Reading a minibinder interface edit by edit

The surface this binder covers is mostly helical, with a stretch of hydrophobic side chains bordered by charged and polar ones. It belongs to a durum wheat protein annotated as "Pentacotripeptide-repeat region of PRORP domain-containing protein", possibly shown here as a single domain.

Target: MNVKFDITIVNIIIGAFYRVERNQEAKDLFAAIPANGLVPNVVTYTIMMTNLIKEGSVEEADNLFLSMEKSGCTANSCLLNHIIRRLLEKGEIVKAGNYMSKVDAKSYSLEAKTVSQLISLFSRKGKYREHIKLLPTKYQFLEEAATVE

Starting binder, 70 residues: MSEGRKRALEQLKEWLEILEEMVREPPEFLSEADLERLRSAVENVTDESIGTLLFAYRAVKPVYEKMKAQ

All structures and binding outcomes here are a computer model's predictions, not measurements. Each mutant is made from, and compared with, the best design so far, called the incumbent. Residues belong to the binder unless identified as the target's.

1. L38, in helix 2, rests against target I9 and I12. What does L38→M do? The edit is predicted to be strongly deleterious, and the model cannot place the mutant reliably. Methionine is also hydrophobic, but its longer, unbranched chain may fit these isoleucines less snugly.

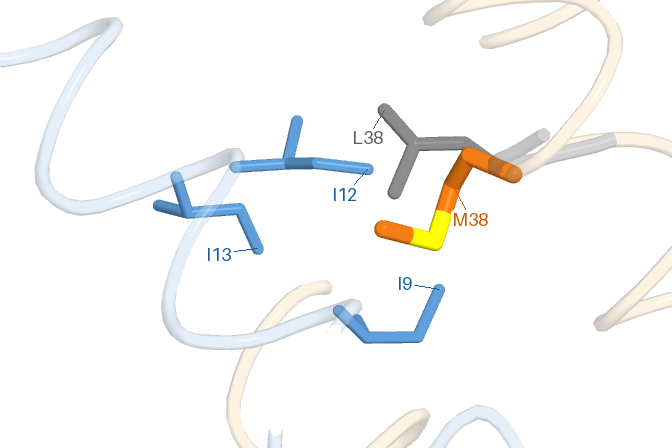
L38→M overlaid on the earlier pose near target I9, I12 and I13, with the old side chain gray, the new one orange and target residues blue. Each close-up shows one of several predicted models, with close polar atoms joined by dashes; the text counts only contacts that most of the models share.

2. F55, in helix 3, lies against target V10, L29, A32 and N36. How does F55→I fare? This mutant is less likely to bind, by the model. I55 keeps only target N36, and M67 loses target V20. Isoleucine probably cannot span the patch that the ring covers.

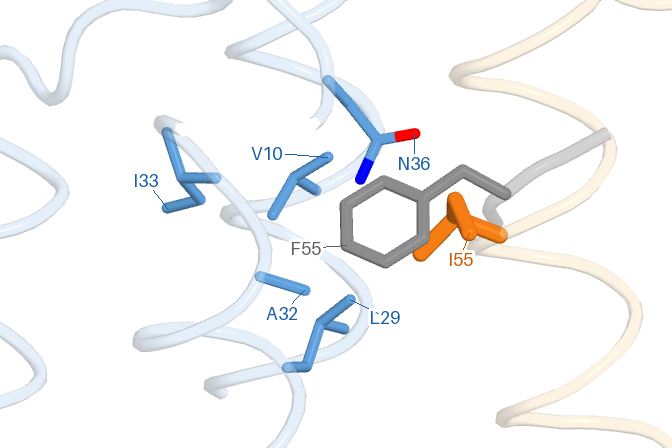
F55→I with target V10, L29, A32, I33 and N36.

3. Further along helix 3, V63 meets target F17 and R22, and M67 meets target V20. What follows from V63→D with M67→I? The pair is predicted to be highly deleterious, leaving no trustworthy pose. Aspartate might pair with the arginine, but burying its charge beside a phenyl ring could cost more. Neither edit is tested alone.

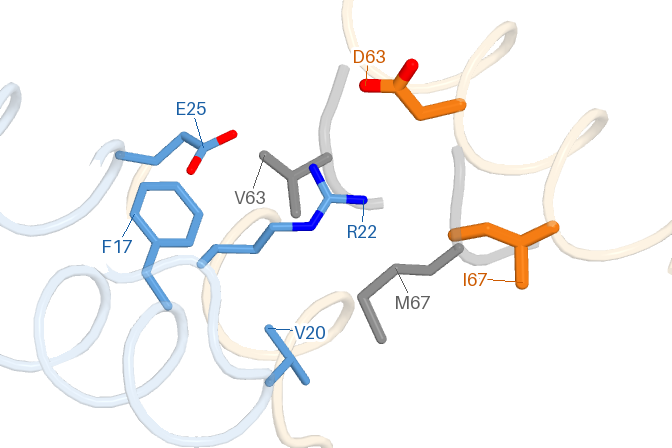
V63→D and M67→I overlaid on the earlier pose, with target F17, V20, R22 and E25.

4. A59, in helix 3, sits against target F17 and L29. What is the effect of A59→R? By the model, binding becomes much less likely, and the placement is uncertain. A long, charged side chain probably has no room where a methyl group meets hydrophobic neighbors.

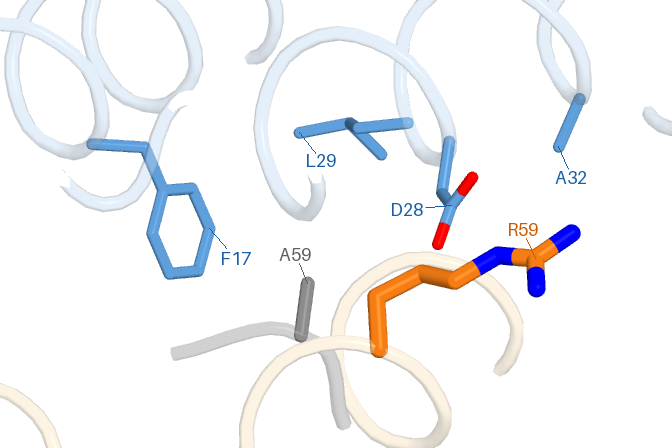
A59→R with target F17, D28, L29 and A32.

5. D34, in helix 2, touches target I12 and forms a salt bridge with target R19. How does D34→L compare? It is predicted to be deleterious, and no dependable pose emerges. Leucine might suit the isoleucine, but it gives up the charge and hydrogen bonding of aspartate, which may matter more.

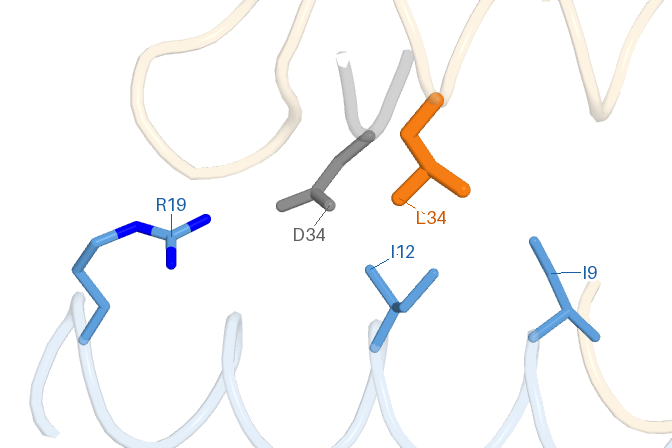
D34→L with target I9, I12 and R19.

6. In the loop before helix 2, P26 has no consistent target contact and L30 leans on target A16. What happens with P26→Y and L30→T together? The mutant is far more likely to bind, by the model, and becomes the incumbent. Y26 grazes target V20, while T30 grazes target I12 and R19. E28 gains a backbone hydrogen bond to target R19 and contact with target V20, though D34 loses its salt bridge and A41 leaves target F5. The loop may settle more favorably, but this comparison cannot divide the credit.

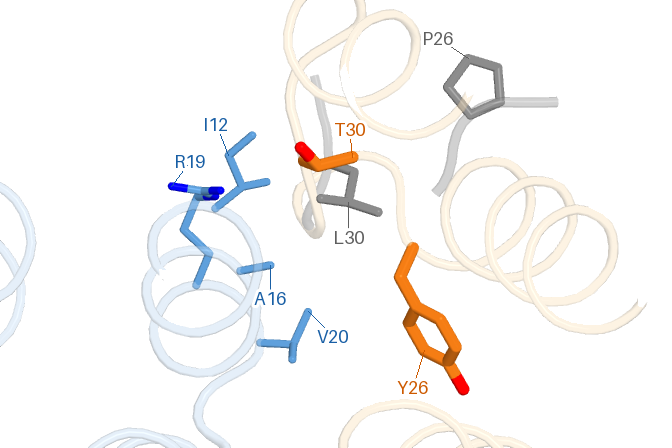
P26→Y and L30→T with target I12, A16, R19 and V20.

7. Loop residue E48 lightly touches target N2 and D6, and A56 in helix 3 lightly touches target I9 and I13. What comes of E48→N with A56→F? Together they are predicted to be strongly deleterious, and the complex is not modelled with confidence. A ring at 56 may hold the helices apart, although the loop edit could also be responsible.

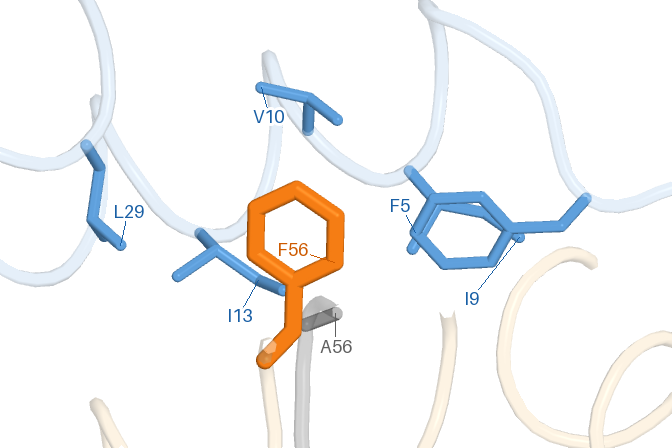
A56→F with target F5, I9, V10, I13 and L29.

8. E48 still skims target N2 and D6, while F55 now reaches target V10, L29, A32, I33, N36 and L38. How do E48→Y and F55→I fare together? The model makes this mutant much less likely to bind and finds no reliable pose. F55→I alone hurts the starting design, so losing the ring probably contributes. The tyrosine's share is unknown.

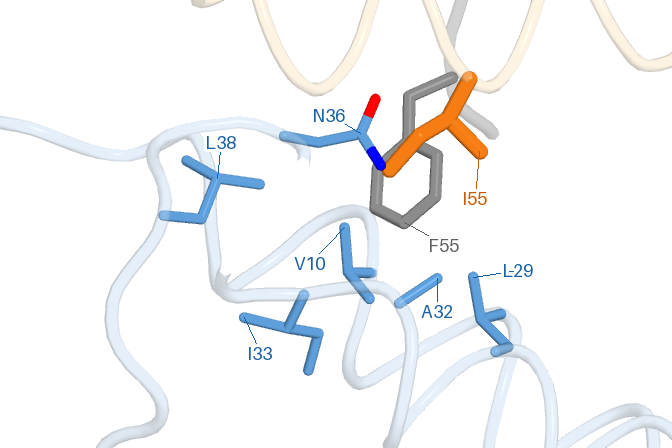
F55→I overlaid on the earlier pose, with target V10, L29, A32, I33, N36 and L38.

9. T52, in helix 3, touches target D6 and hydrogen-bonds to it. What does T52→M bring? The predicted effect is severely deleterious, with the binder's position left uncertain. Methionine lacks a hydroxyl to offer the aspartate and may be too long for the space.

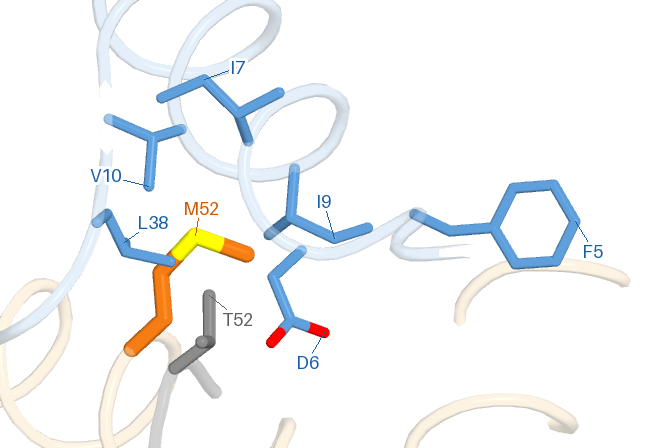
T52→M overlaid on the earlier pose, with target F5, D6, I7, I9, V10 and L38.

10. D34 now contacts only target I12, and A56 brushes target I9 and I13. What is the result of D34→Y with A56→V? Binding is far less likely, by the model, and no convincing pose remains. Either edit could explain it: one removes the aspartate, and the other puts a β-branched residue, less suited to helices, in a possibly tight spot.

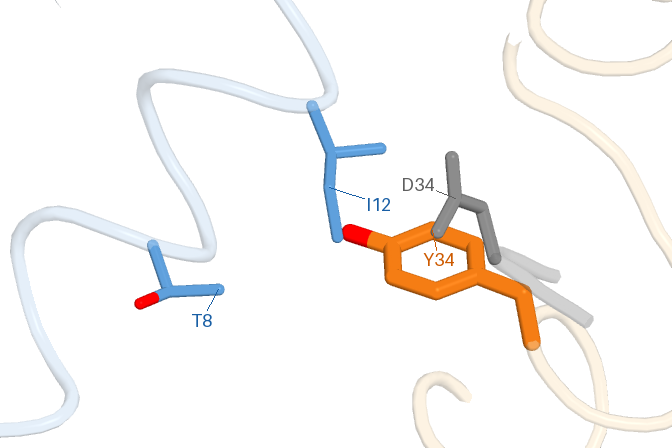
D34→Y overlaid on the earlier pose, with target T8 and I12.

11. With D34 resting on target I12, what does D34→A do alone? It is predicted to be strongly deleterious, again without a dependable pose. Excess bulk cannot be the cause, and the incumbent already lacks the salt bridge, so the contacts explain little. Aspartate may stabilize the start of helix 2, a role that leucine, tyrosine and alanine would all fill poorly.

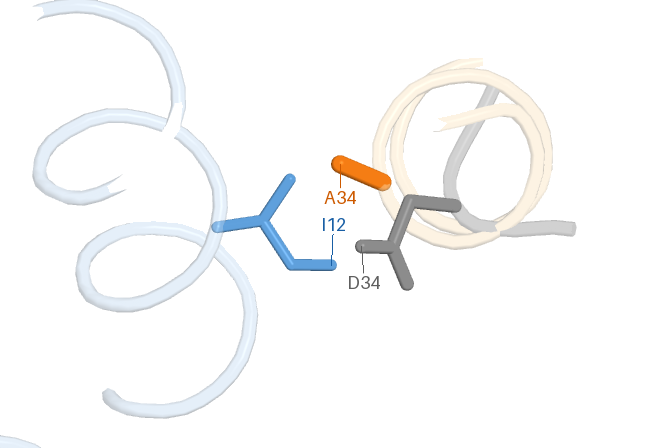
D34→A overlaid on the earlier pose, with target I12.

12. In helix 3, L53 contacts target I9, and A59 contacts target F17 and L29. Where do L53→N and A59→L lead? They yield a mutant much less likely to bind, by the model, and its placement is unreliable. Asparagine brings a polar group to a hydrophobic contact, while leucine, like arginine, may overfill position 59. Their effects cannot be separated.

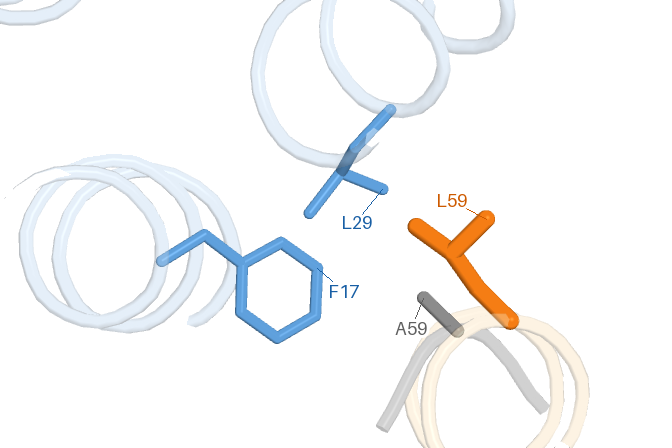
A59→L overlaid on the earlier pose, with target F17 and L29.

13. T30 makes glancing contact with target I12 and R19, as does the terminal Q70 with target R22. How do T30→Y and Q70→E compare with the incumbent? The combination is predicted to be deleterious. The binder adopts a different pose, with Y30 against target T8 and I12 and E70 making no lasting contact. The ring may fit the original arrangement poorly, though neither edit is isolated.

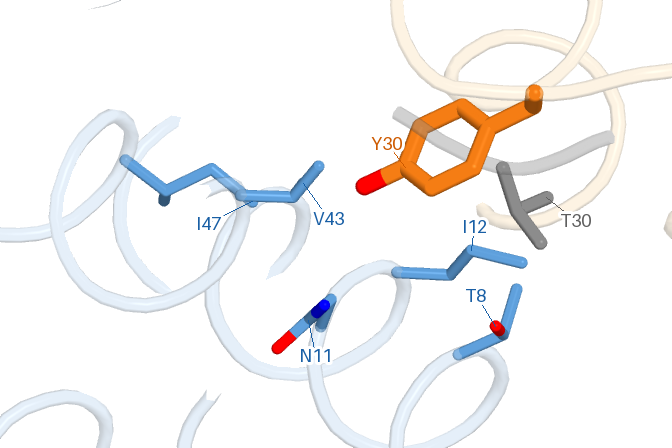
T30→Y with the old binder overlaid on the new pose, showing target T8, N11, I12, V43 and I47.

14. T30 still only skims target I12 and R19. What happens when T30→L restores the starting residue? The edit is predicted to be beneficial and is carried forward. L30 regains target A16, Y26 settles against target V20, E28 lies along target R19, and W15 meets target I13. Leucine probably suits the nonpolar alanine better than threonine does. The new incumbent differs from the start only by P26→Y, which credits the tyrosine with the gain in mutant 6.

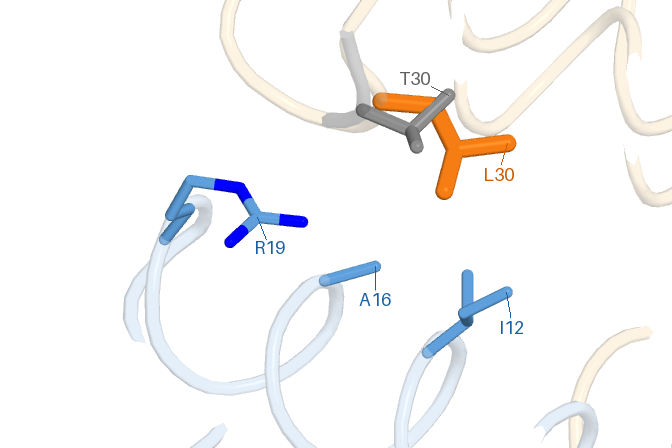
T30→L with target I12, A16 and R19.

15. F55 covers target V10, L29, A32, I33, N36 and L38. What about F55→L? By the model, this mutant is less likely to bind. L55 retains only target L29 and N36. As with isoleucine, hydrophobicity seems insufficient without the breadth of the ring.

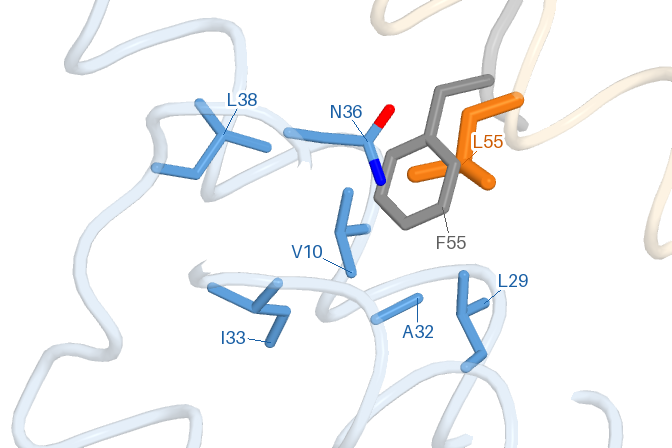
F55→L with target V10, L29, A32, I33, N36 and L38.

16. V63 sits among target F17, R22 and E25. What does the added carbon of V63→I do? The model predicts a deleterious effect. I63 keeps the same neighbors, but M67 loses target R22. The extra bulk may nudge the end of helix 3 away, although the contacts give only a weak clue.

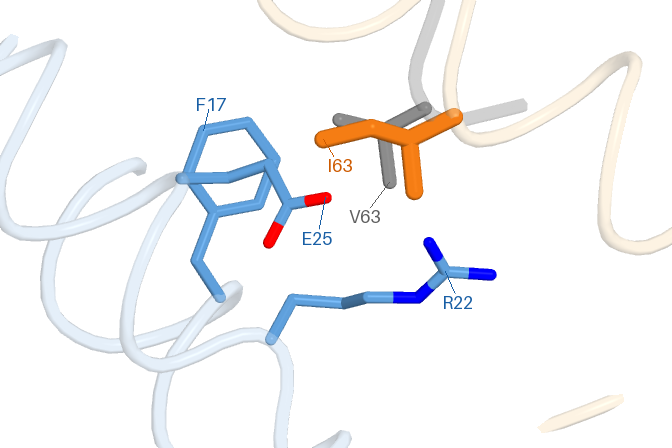
V63→I with target F17, R22 and E25.

17. W15, in helix 1, presses on target I13. How does W15→F turn out? This mutant is more likely to bind, by the model, and takes over as incumbent. F15 only brushes target I13, while T52 gains contact with target I9. The smaller ring may let neighboring helices sit closer to the target, outweighing its own reduced contact.

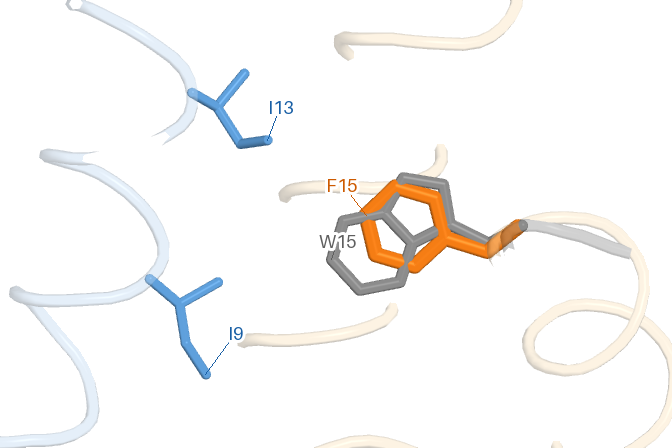
W15→F with target I9 and I13.

18. V60, in helix 3, contacts target I13 and F17. What does V60→Y change? The edit is predicted to be neutral, so the incumbent stays. Y60 keeps only target F17. L38 gains target I13 and A41 gains target I9, while E28 loses its packing against target R19, T52 loses target I9 and A59 loses target F17. The gains and losses appear to cancel.

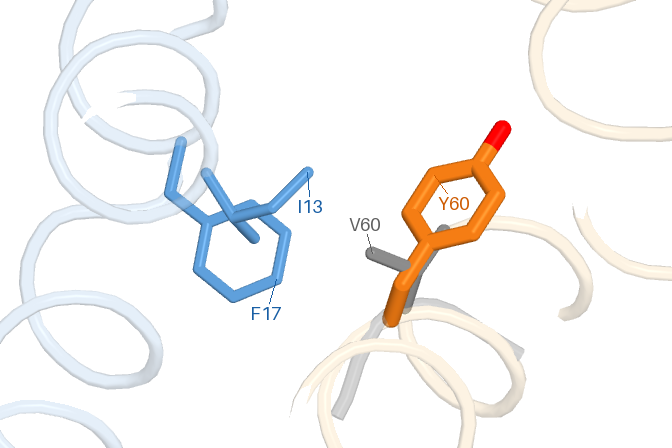
V60→Y with target I13 and F17.

The best design overall is mutant 17, which differs from the start by P26→Y and W15→F. It is far more likely to bind than the start, by the model, and its interface is predicted with confidence.

Final binder: MSEGRKRALEQLKEFLEILEEMVREYPEFLSEADLERLRSAVENVTDESIGTLLFAYRAVKPVYEKMKAQ

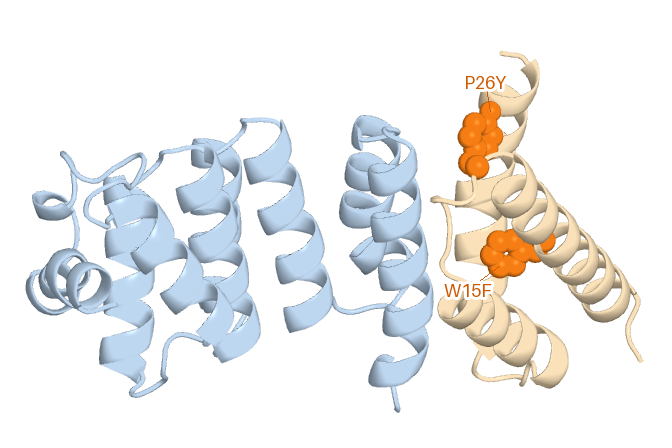
The final complex, with the target pale blue, the binder pale orange and side chains that differ from the start as orange spheres.

The predictions favor a binder that covers the target's hydrophobic helices with side chains of closely matched size. In the loop, they favor tyrosine at 26 against target V20 and leucine at 30 against target A16, with the backbones of E28 and F29 hydrogen-bonding to target R19. Beside target I9 and I12, leucine is preferred to methionine at 38, and aspartate is worth keeping at 34 even without its salt bridge. At 15, phenylalanine is favored over tryptophan.

Along helix 3, the model favors threonine at 52 beside target D6, a broad phenylalanine ring at 55 over the patch around target V10 and L29, and compact alanine at 59 and valine at 63 against target F17. Position 60 tolerates tyrosine without gain. Keeping L53, A56 and M67 is prudent, though they are edited only in pairs. The predictions argue against shrinking 55, lengthening 52, removing the aspartate at 34, and adding bulk or charge at 59 and 63.